The surface this antibody had to recognise was awkwardly mixed. Basic side chains (K36, R39, R53, R55 and K58) lay close to two acidic ones (D54 and E57), a run of small polar serines crossed the middle, and the exposed nonpolar area around M44, L48 and Y52 was modest. A binder therefore had to match charges of both signs while still finding something greasy to cover. The target was a bacterial winged helix-turn-helix domain, a fold best known for binding DNA. Nothing here was measured: the structures were modelled, and each effect was inferred by comparing how favourably a structure prediction model judged the interfaces.

Target domain: MQYLEEYVYQKIWSELSDTDRNVLFALEGKEEMKIKDLRDKINMSSSLFSTYRDRLEKKGLIDTSKYGFIGLLLPRFSNFVEKQR

Starting VH and VL: VH: EVQLVESGGGVVQPGRSLRLSCAASGFTFSNDDMHWVRQAPGKGLEWVAVIHYGGTFKYYADSVKGRFTISRDNSKSTLYLQMNNLRAEDTAVYYCAREPDDDDDDDGRPRYRLDYWGQGTLVTVSS VL: QSVLTQPPSVSAAPGQKVTISCSGSSSNIGRRGVSWYQQLPGTAPKLLIYDNKRRPSGIPDRFSGSKSGTSATLGITGLQTGDEADYYCGTQESSEFKTVFGGGTKLTVL

Here is the predicted structure of the unmutated complex.
Amino acid sequence: MQYLEEYVYQKIWSELSDTDRNVLFALEGKEEMKIKDLRDKINMSSSLFSTYRDRLEKKGLIDTSKYGFIGLLLPRFSNFVEKQR
Amino acid sequence: EVQLVESGGGVVQPGRSLRLSCAASGFTFSNDDMHWVRQAPGKGLEWVAVIHYGGTFKYYADSVKGRFTISRDNSKSTLYLQMNNLRAEDTAVYYCAREPDDDDDDDGRPRYRLDYWGQGTLVTVSS
Amino acid sequence: QSVLTQPPSVSAAPGQKVTISCSGSSSNIGRRGVSWYQQLPGTAPKLLIYDNKRRPSGIPDRFSGSKSGTSATLGITGLQTGDEADYYCGTQESSEFKTVFGGGTKLTVL
């Protein structure tokens, strides 16, 4: 199971833009962060950030179910992201 | 009073270049994203490009990607559109428009709008 | 064709009500707020409605907006001859950096 997950994560990662990856890096492995704090950290307008959030949500990489919050959906993907720094 | 004034339009031959300017006043230009929207004679609105208020992120319609470059000079409160390799289908009135940044930290749902528009500048691409 | 679909024209008499429809998809109207613009003859577009139903300052309450699923509607009551214009809906594509507009609706006040 671990090897299959990392194979899938490598494929997903290869398809992300540099900005997609920077948003994921800015989450710092957290399962929950205020959208305001993340936007301030990466200096994005609301409109621009909203587009990257929707892209990453569509790929199943982030959790936006809690109003005003964002986080990594899968803890094991969090570890994978940190290895890519 | 918010004002946006486009300039730089004119008649050019296909394959030539033009640079449009949009002078902004009455607001803090560096806080807002800026757009170019065009309208061919007798046709509807077509979005062209956007530039983020910091100037780093720029996005284009497929029809102009690779030929047009949006830029801004926040110290001069001025938005630009460099249009290279112009084609007949680029003939249009070009508007600049402001997208205010909702600096509300509420829900991550932008209240997208182009709340102020210039009066436009005509670009005619004709042999 | 425009990404968002509007009727090409509508008409009604002064004092009456009209609605203008705007059909999109789950990737735009279904996930993002809709704005409406009025373009009087020979002028630039002007924002009438944003975030589906909000009116900017200075827009009278006889202009209204709503959204249901992947469709949006602009309502205009108490029609005046000065309302004769082209009306456009606009929104963003979710997960893409694109603004999309409808093809426009010509309102004639007879």
């Amino acid at each position: 199971m671990q090897y299959l997950e990392e194979y899938v994560y490598q494929k997903i990662w290869s398809e992300l833009s540099d900005t997609d990856r920077n948003v994921l890096f800015a989450l710092e492995g957290k399962e929950e962060m205020k959208i305001k704090d993340l936007r301030d950290k990466i200096n994005m307008s609301s409109s621009l950030f909203s587009t990257y959030r929707d892209r990453l949500e569509k790929k199943g990489l982030i959790d936006t179910s809690k109003y005003g919050f964002i986080g990594l959906l899968l803890p094991r993907f969090s570890n994978f992201v940190e290895k890519q720094r | 009073e918010v004002q946006l004034v486009e300039s730089g339009g004119g008649v050019v031959q296909p394959g030539r270049s033009l640079r449009l300017s949009c002078a902004a006043s009455g607001f803090t230009f560096s806080n807002d994203d800026m757009h170019w929207v065009r309208q061919a004679p007798g046709k509807g609105l077509e979005w062209v490009a956007v530039i983020h208020y910091g100037g780093t992120f720029k996005y284009y319609a497929d029809s102009v990607k690779g030929r047009f470059t949006i830029s801004r000079d926040n110290s001069k409160s001025t938005l630009y559109l460099q249009m290279n390799n112009l084609r007949a289908e680029d003939t249009a009135v070009y508007y600049c428009a402001r997208e205010p940044d909702d600096d509300d930290d509420d829900d991550g749902r932008p209240r997208y709008r182009l709340d102020y528009w210039g009066q436009g500048t005509l670009v005619t691409v004709s042999s | 064709q425009s990404v968002l679909t509007q009727p090409p024209s509508v008409s009604a008499a002064p004092g009456q009500k009209v609605t203008i429809s705007c059909s999109g998809s789950s990737s735009n109207i279904g996930r993002r707020g809709v704005s409406w613009y009025q373009q009087l003859p020979g002028t630039a577009p002007k924002l009438l409605i944003y975030d589906n139903k909000r009116r900017p300052s200075g827009i009278p309450d006889r202009f209204s907006g709503s959204k249901s699923g992947t469709s949006a509607t602009l309502g205009i009551t108490g029609l005046q001859t000065g309302d004769e214009a082209d009306y456009y809906c606009g929104t963003q594509e979710s997960s893409e950096f694109k603004t999309v507009f409808g093809g426009g609706t010509k309102l004639t006040v007879l």

Residues were numbered sequentially along each chain. Each mutant carried one change to the incumbent, the best design up to that point.

The first mutant was VH D107W, in CDR-H3. D107 ended a run of seven aspartates and lay against target Y67. Predicted affinity was essentially unchanged, and the incumbent stayed as it was. W107 could not be placed with confidence, so its contacts remained unknown. An aromatic residue might have been expected to suit Y67, but no such benefit appeared.

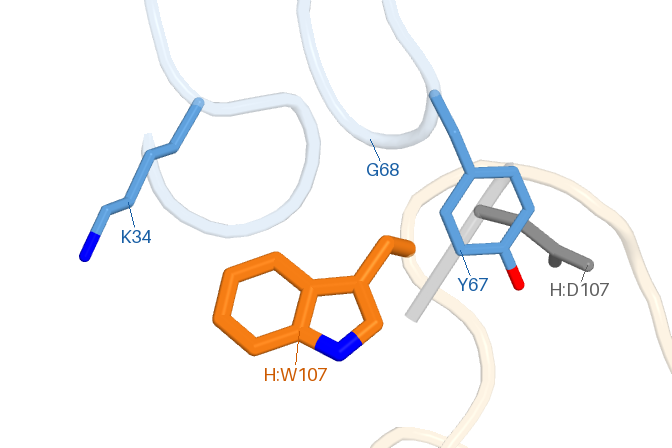
Close-up of VH D107W, with the old side chain in gray, the new one in orange and target K34, Y67 and G68 in blue. Here and below, any dashes link polar atoms that lie close in one sampled model; only those that persist from model to model count as bonds in the text.

The next mutant carried VH H52Q, in CDR-H2. The H52 side chain hydrogen-bonded to the backbone of target S45 and packed against L48. The change was predicted to improve binding, and Q52 was carried forward. Its side chain hydrogen-bonded to the backbone of N43 instead and kept the L48 contact. One hydrogen bond had simply replaced another, so the contacts alone did not explain the gain.

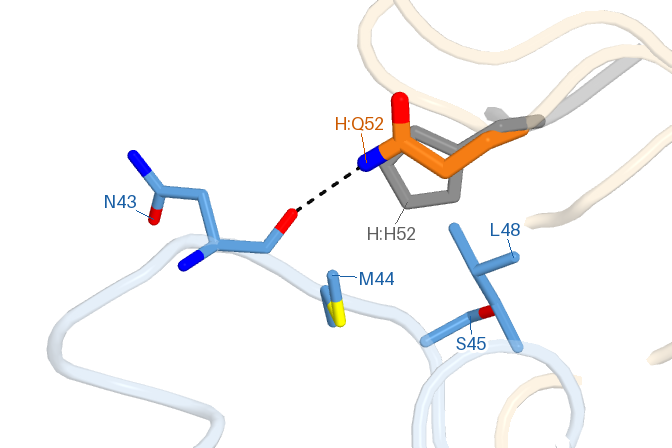
VH H52Q beside target N43, M44, S45 and L48.

In CDR-L1, VL R32A was tested. R32 formed a salt bridge with target D54, hydrogen-bonded through its side chain to the backbone of S50 and packed on that serine, although it also sat near the like-charged R53. Predicted affinity was lower, and R32 was retained. The position of A32 was uncertain, but alanine has neither the charge nor the length of arginine, and the loss of the D54 salt bridge probably mattered more than any relief from R53.

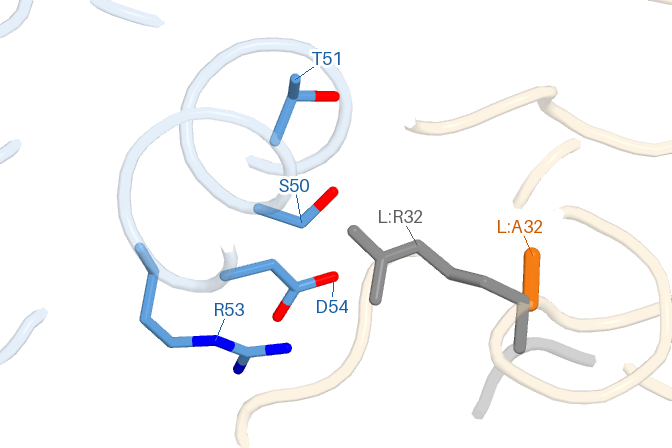
VL R32A, with target S50, T51, R53 and D54 drawn.

VH D33Q altered CDR-H1, where D33 hydrogen-bonded to target S45. This mutant was predicted to impair binding, so D33 stayed. Q33 had no reliable modelled position. Glutamine is polar too, but it is longer and uncharged; a plausible inference is that the site suited a short acidic side chain.

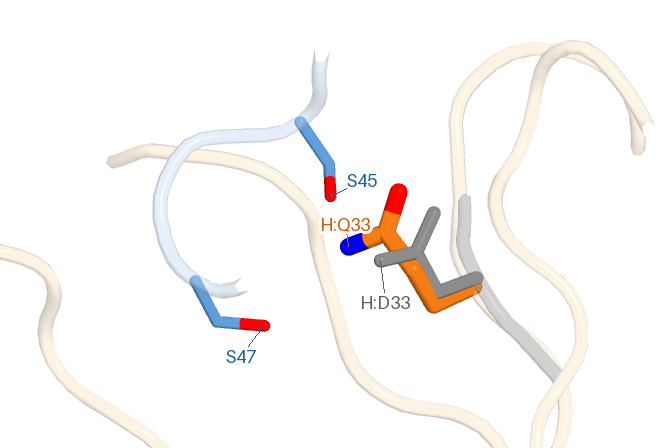
VH D33Q laid onto the earlier design's pose, with target S45 and S47 shown.

At the neighbouring CDR-L1 position, the change was VL R31Y. R31 made a salt bridge with target D54, alongside the one from R32. Predicted affinity was much lower, and the incumbent was kept. Y31 could not be located confidently. Tyrosine offers an aromatic ring but no positive charge, so the lost attraction to D54 was the likeliest cause.

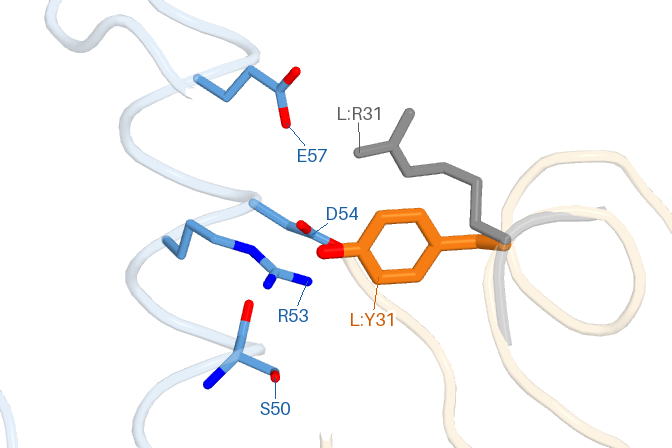
VL R31Y laid onto the earlier design's pose, near target S50, R53, D54 and E57.

VL S94K came next, in CDR-L3. S94 was a small residue making only light contact with target S50, T51 and D54. The change was predicted to impair binding severely and was not kept. K94 had no dependable position, so a salt bridge with D54, which its charge would allow, could not be assumed. The likely problem was size: a long side chain had replaced a small one close to the target.

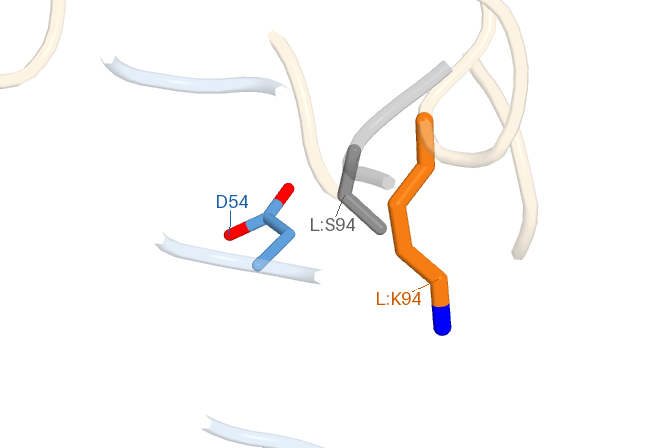
VL S94K, with target D54 drawn.

VH F57R exchanged an aromatic residue in CDR-H2 for a charged one. F57 packed on target T19, M44 and L48. Predicted affinity was lower, and F57 remained. R57 still lay against M44 and L48, and its side chain gained hydrogen bonds to the backbones of I42 and N43, but the T19 contact was gone. The new hydrogen bonds evidently did not compensate, perhaps because a charged group is costly to hold against nonpolar side chains.

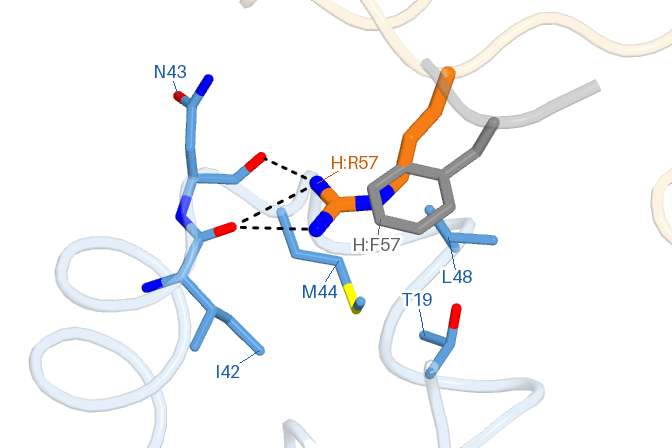
VH F57R among target T19, I42, N43, M44 and L48.

With VH E99G, a CDR-H3 side chain was removed altogether. E99 had hydrogen-bonded to target S47. Predicted affinity was about the same, and the incumbent was left as it was. G99 made no lasting contact. Elsewhere, VH Y53 gained a hydrogen bond to the backbone of M44 and the backbone of VL S95 gained one to R55, while F57 lost T19. These shifts may have offset the missing S47 bond.

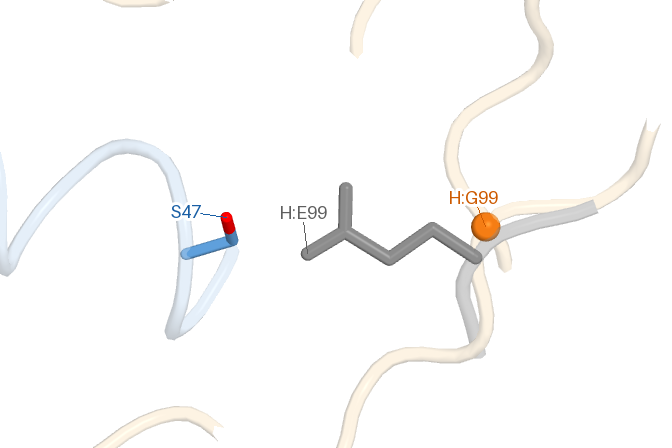
VH E99G, with target S47 shown.

The same position was then tested as VH E99I, again replacing the side chain that hydrogen-bonded to target S47. This mutant was predicted to impair binding, and E99 stayed in place. I99 only grazed S47. Nearby, D33 gained a hydrogen bond to S47, D105 took over from D103 in a salt bridge with R39, and the backbones of D106 and G68 became hydrogen-bonded. Since glycine had been tolerated, losing the E99 bond was probably not the whole problem; a bulky nonpolar side chain beside a polar serine fits both results.

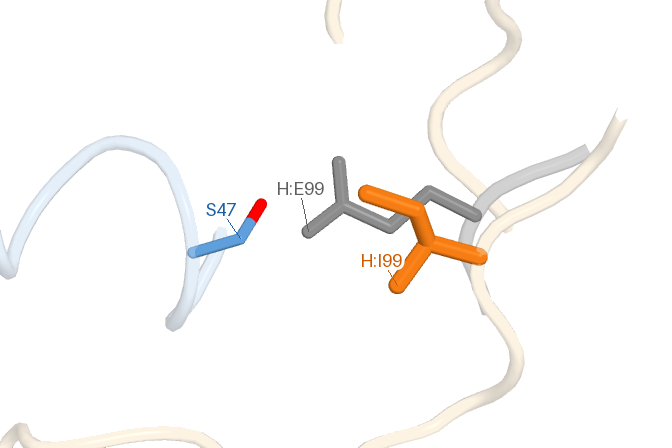
VH E99I beside target S47.

VH D103G targeted the middle of the aspartate run in CDR-H3, where D103 formed a salt bridge with target R39. No meaningful difference in predicted affinity resulted, and D103 was kept for the time being. G103 had no steady contact with the target. The lost salt bridge therefore seemed dispensable, possibly because D101 also supplied negative charge to R39.

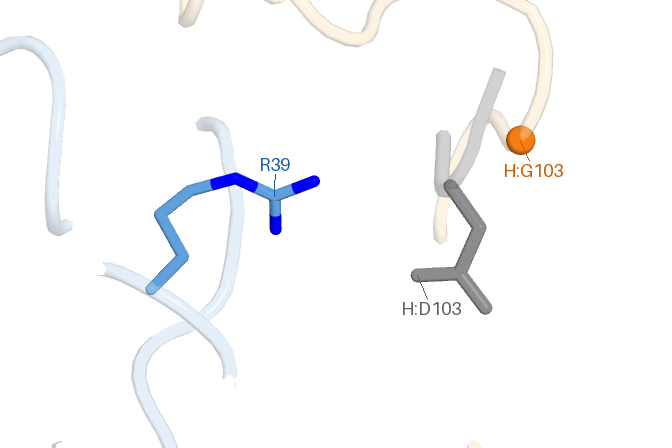
VH D103G, with target R39 drawn.

VH D33H returned to CDR-H1 and the aspartate hydrogen-bonded to target S45. Predicted affinity was much lower, and D33 was again retained. H33 could not be placed confidently. Like glutamine, histidine is larger than aspartate and lacks its negative charge, so this result agreed with the earlier inference, although the two properties could not be separated.

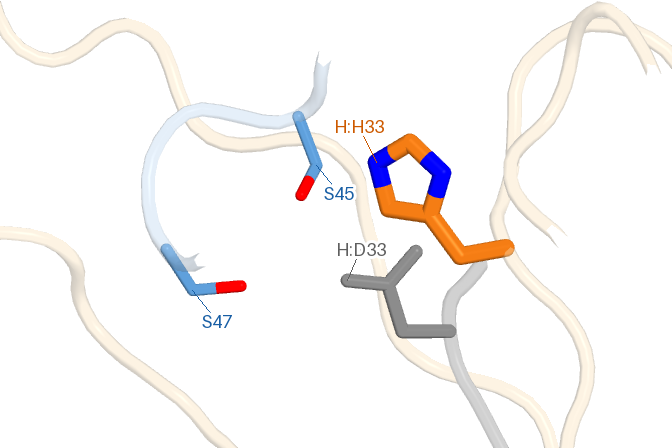
VH D33H, with target S45 and S47 shown.

VL S95L placed a larger, nonpolar residue in CDR-L3. S95 had only brushed target T51, D54, R55 and K58. The change was predicted to improve binding by a large margin, and L95 entered the incumbent. It packed on D54, R55 and K58, and its backbone hydrogen-bonded to R55; F57 on VH lost its contact with T19. The likely reason was the added nonpolar contact, since leucine could cover parts of these long side chains that serine barely reached.

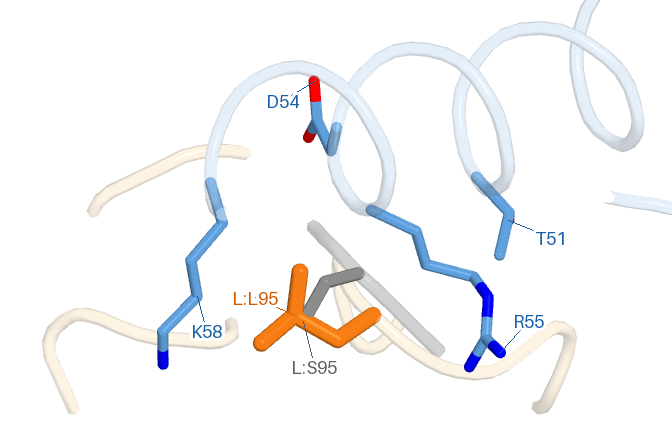
VL S95L near target T51, D54, R55 and K58.

VH D103K reversed the charge at a position already tested as glycine. In the updated incumbent, D103 made only slight contact with target K36. Predicted affinity was higher, and K103 was carried forward. K103 itself merely skimmed R39, a like-charged residue, so direct attraction was an unlikely source of the gain. Nearby, however, D105 packed on S46 and hydrogen-bonded to it through its side chain, and its backbone hydrogen-bonded to R39. The benefit may have come through this rearranged loop.

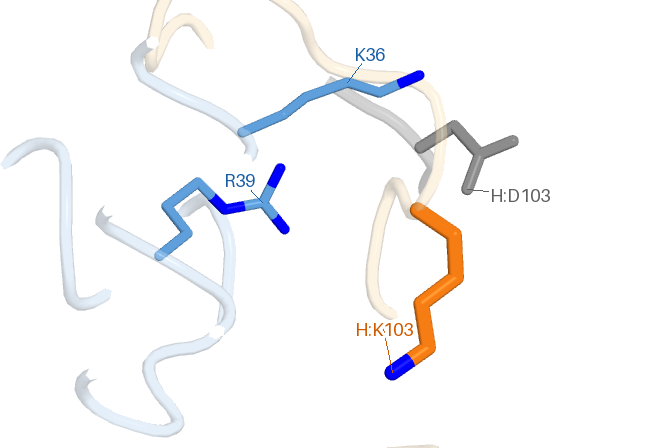
VH D103K, with target K36 and R39 drawn.

VH Y53W enlarged an aromatic residue in CDR-H2. Y53 packed on target M44 and S45. The mutant was predicted to impair binding, and Y53 stayed. W53 packed on N43 and S45 but lost M44. F57 also lost L48, D101 its salt bridge with R39, and D107 its side-chain hydrogen bond to the backbone of G68. New contacts from F97 on VL to Y52 and R55, and from the K103 backbone to R39, did not make up the difference. The larger ring probably fitted less well here.

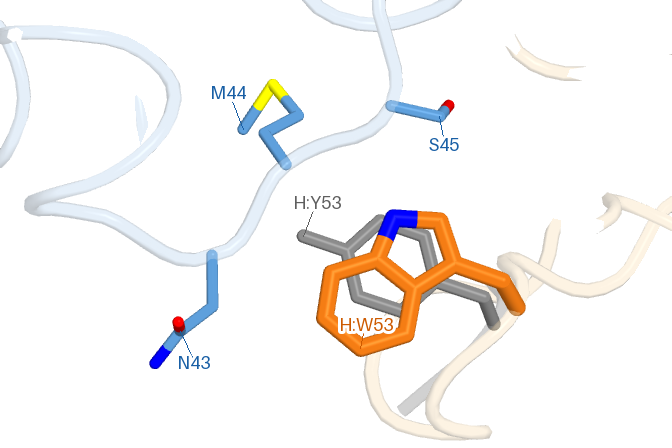
VH Y53W over target N43, M44 and S45.

VH D106E lengthened an acidic side chain by one carbon while preserving its charge. D106 formed a salt bridge with target K36 and packed on K36 and Y67. Predicted affinity barely moved, and D106 was left in place. E106 made only light contact with I35, K36, Y67 and G68. The K103 backbone gained a hydrogen bond to R39 while D101 lost its salt bridge there. The contacts did not clearly explain why these losses cost so little.

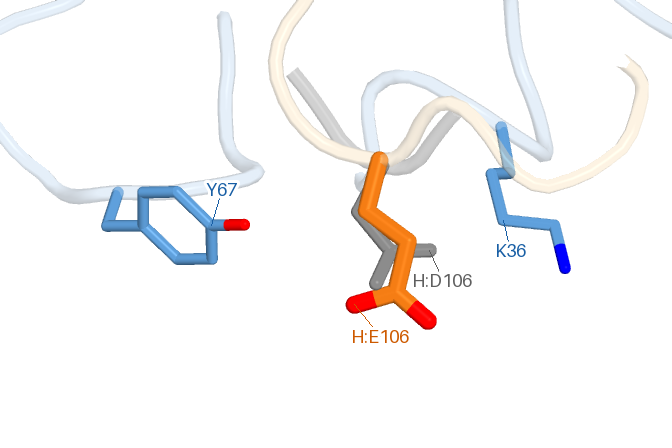
VH D106E, with target K36 and Y67 shown.

VH R111P lay near the end of CDR-H3, at a residue with no steady target contact. Predicted affinity was again comparable, and R111 remained. P111 did not touch the target either, though contacts shifted elsewhere. D101 exchanged its R39 salt bridge for a hydrogen bond to S46, the D102 backbone also hydrogen-bonded to S46, and R109 formed a salt bridge with D54. Against that, D105 lost S46 and D107 lost the G68 backbone. These gains and losses may have roughly cancelled.

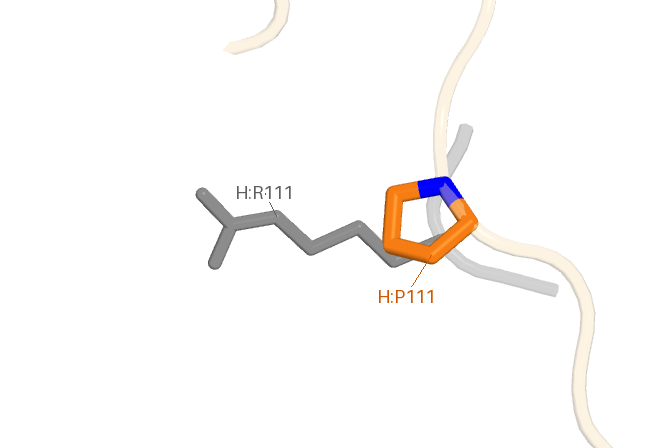
VH R111P, a position with no target residue close enough to be drawn.

VH D101S changed the first aspartate of the run. D101 formed a salt bridge with target R39, packed on S45 and hydrogen-bonded through its side chain to the backbone of S46. Predicted affinity was much lower, and D101 was kept. S101 had no steady contact. F57 lost L48, D105 lost S46 and D107 lost the G68 backbone, with only an F97 contact to Y52 gained. Because other mutants had lost the R39 salt bridge without penalty, the likelier cause was the loss of all D101's contacts together, for which small, uncharged serine was a poor substitute.

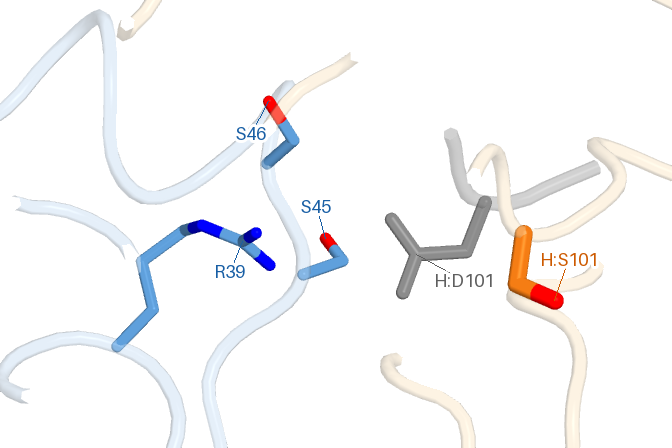
VH D101S, with target R39, S45 and S46 drawn.

The best design overall was thus the mutant combining VH H52Q, VH D103K and VL S95L. Its predicted affinity was much higher than that of the starting Fv, and its interface was modelled with confidence.

Final VH and VL: VH: EVQLVESGGGVVQPGRSLRLSCAASGFTFSNDDMHWVRQAPGKGLEWVAVIQYGGTFKYYADSVKGRFTISRDNSKSTLYLQMNNLRAEDTAVYYCAREPDDKDDDDGRPRYRLDYWGQGTLVTVSS VL: QSVLTQPPSVSAAPGQKVTISCSGSSSNIGRRGVSWYQQLPGTAPKLLIYDNKRRPSGIPDRFSGSKSGTSATLGITGLQTGDEADYYCGTQESLEFKTVFGGGTKLTVL

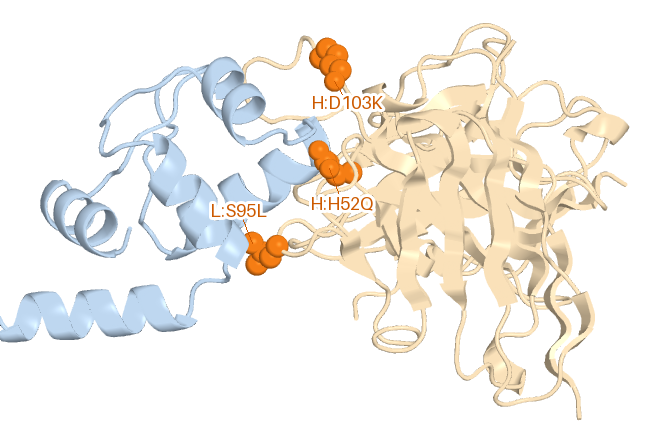
The whole final complex, with the target in pale blue, the binder in pale orange and the side chains that differ from the start as orange spheres.

Taken together, the predictions favoured a binder that answered each part of this surface in kind. On VL, positions 31 and 32 called for arginine, facing target D54 and, from R31, E57 as well; neither tyrosine at 31 nor alanine at 32 was an adequate replacement. Position 95 favoured a nonpolar side chain such as leucine, able to pack across D54, R55 and K58, whereas lysine at neighbouring 94 was best avoided.

On VH, aspartate was favoured at 33, near S45, and at 101, where it met R39, S45 and S46. Position 57 favoured an aromatic side chain against M44 and L48 over a charged one, and position 53 favoured tyrosine over the bulkier tryptophan. At 52, glutamine was preferred to histidine, for reasons the contacts left open. Position 99 accepted glutamate or glycine but not isoleucine.

Not every aspartate in CDR-H3 mattered equally. Position 103 tolerated glycine and favoured lysine, though that gain may have been indirect and was seen only after L95 was in place. Single changes at 106, 107 and 111 made little difference, which suggested some freedom there but did not show that they could be combined safely.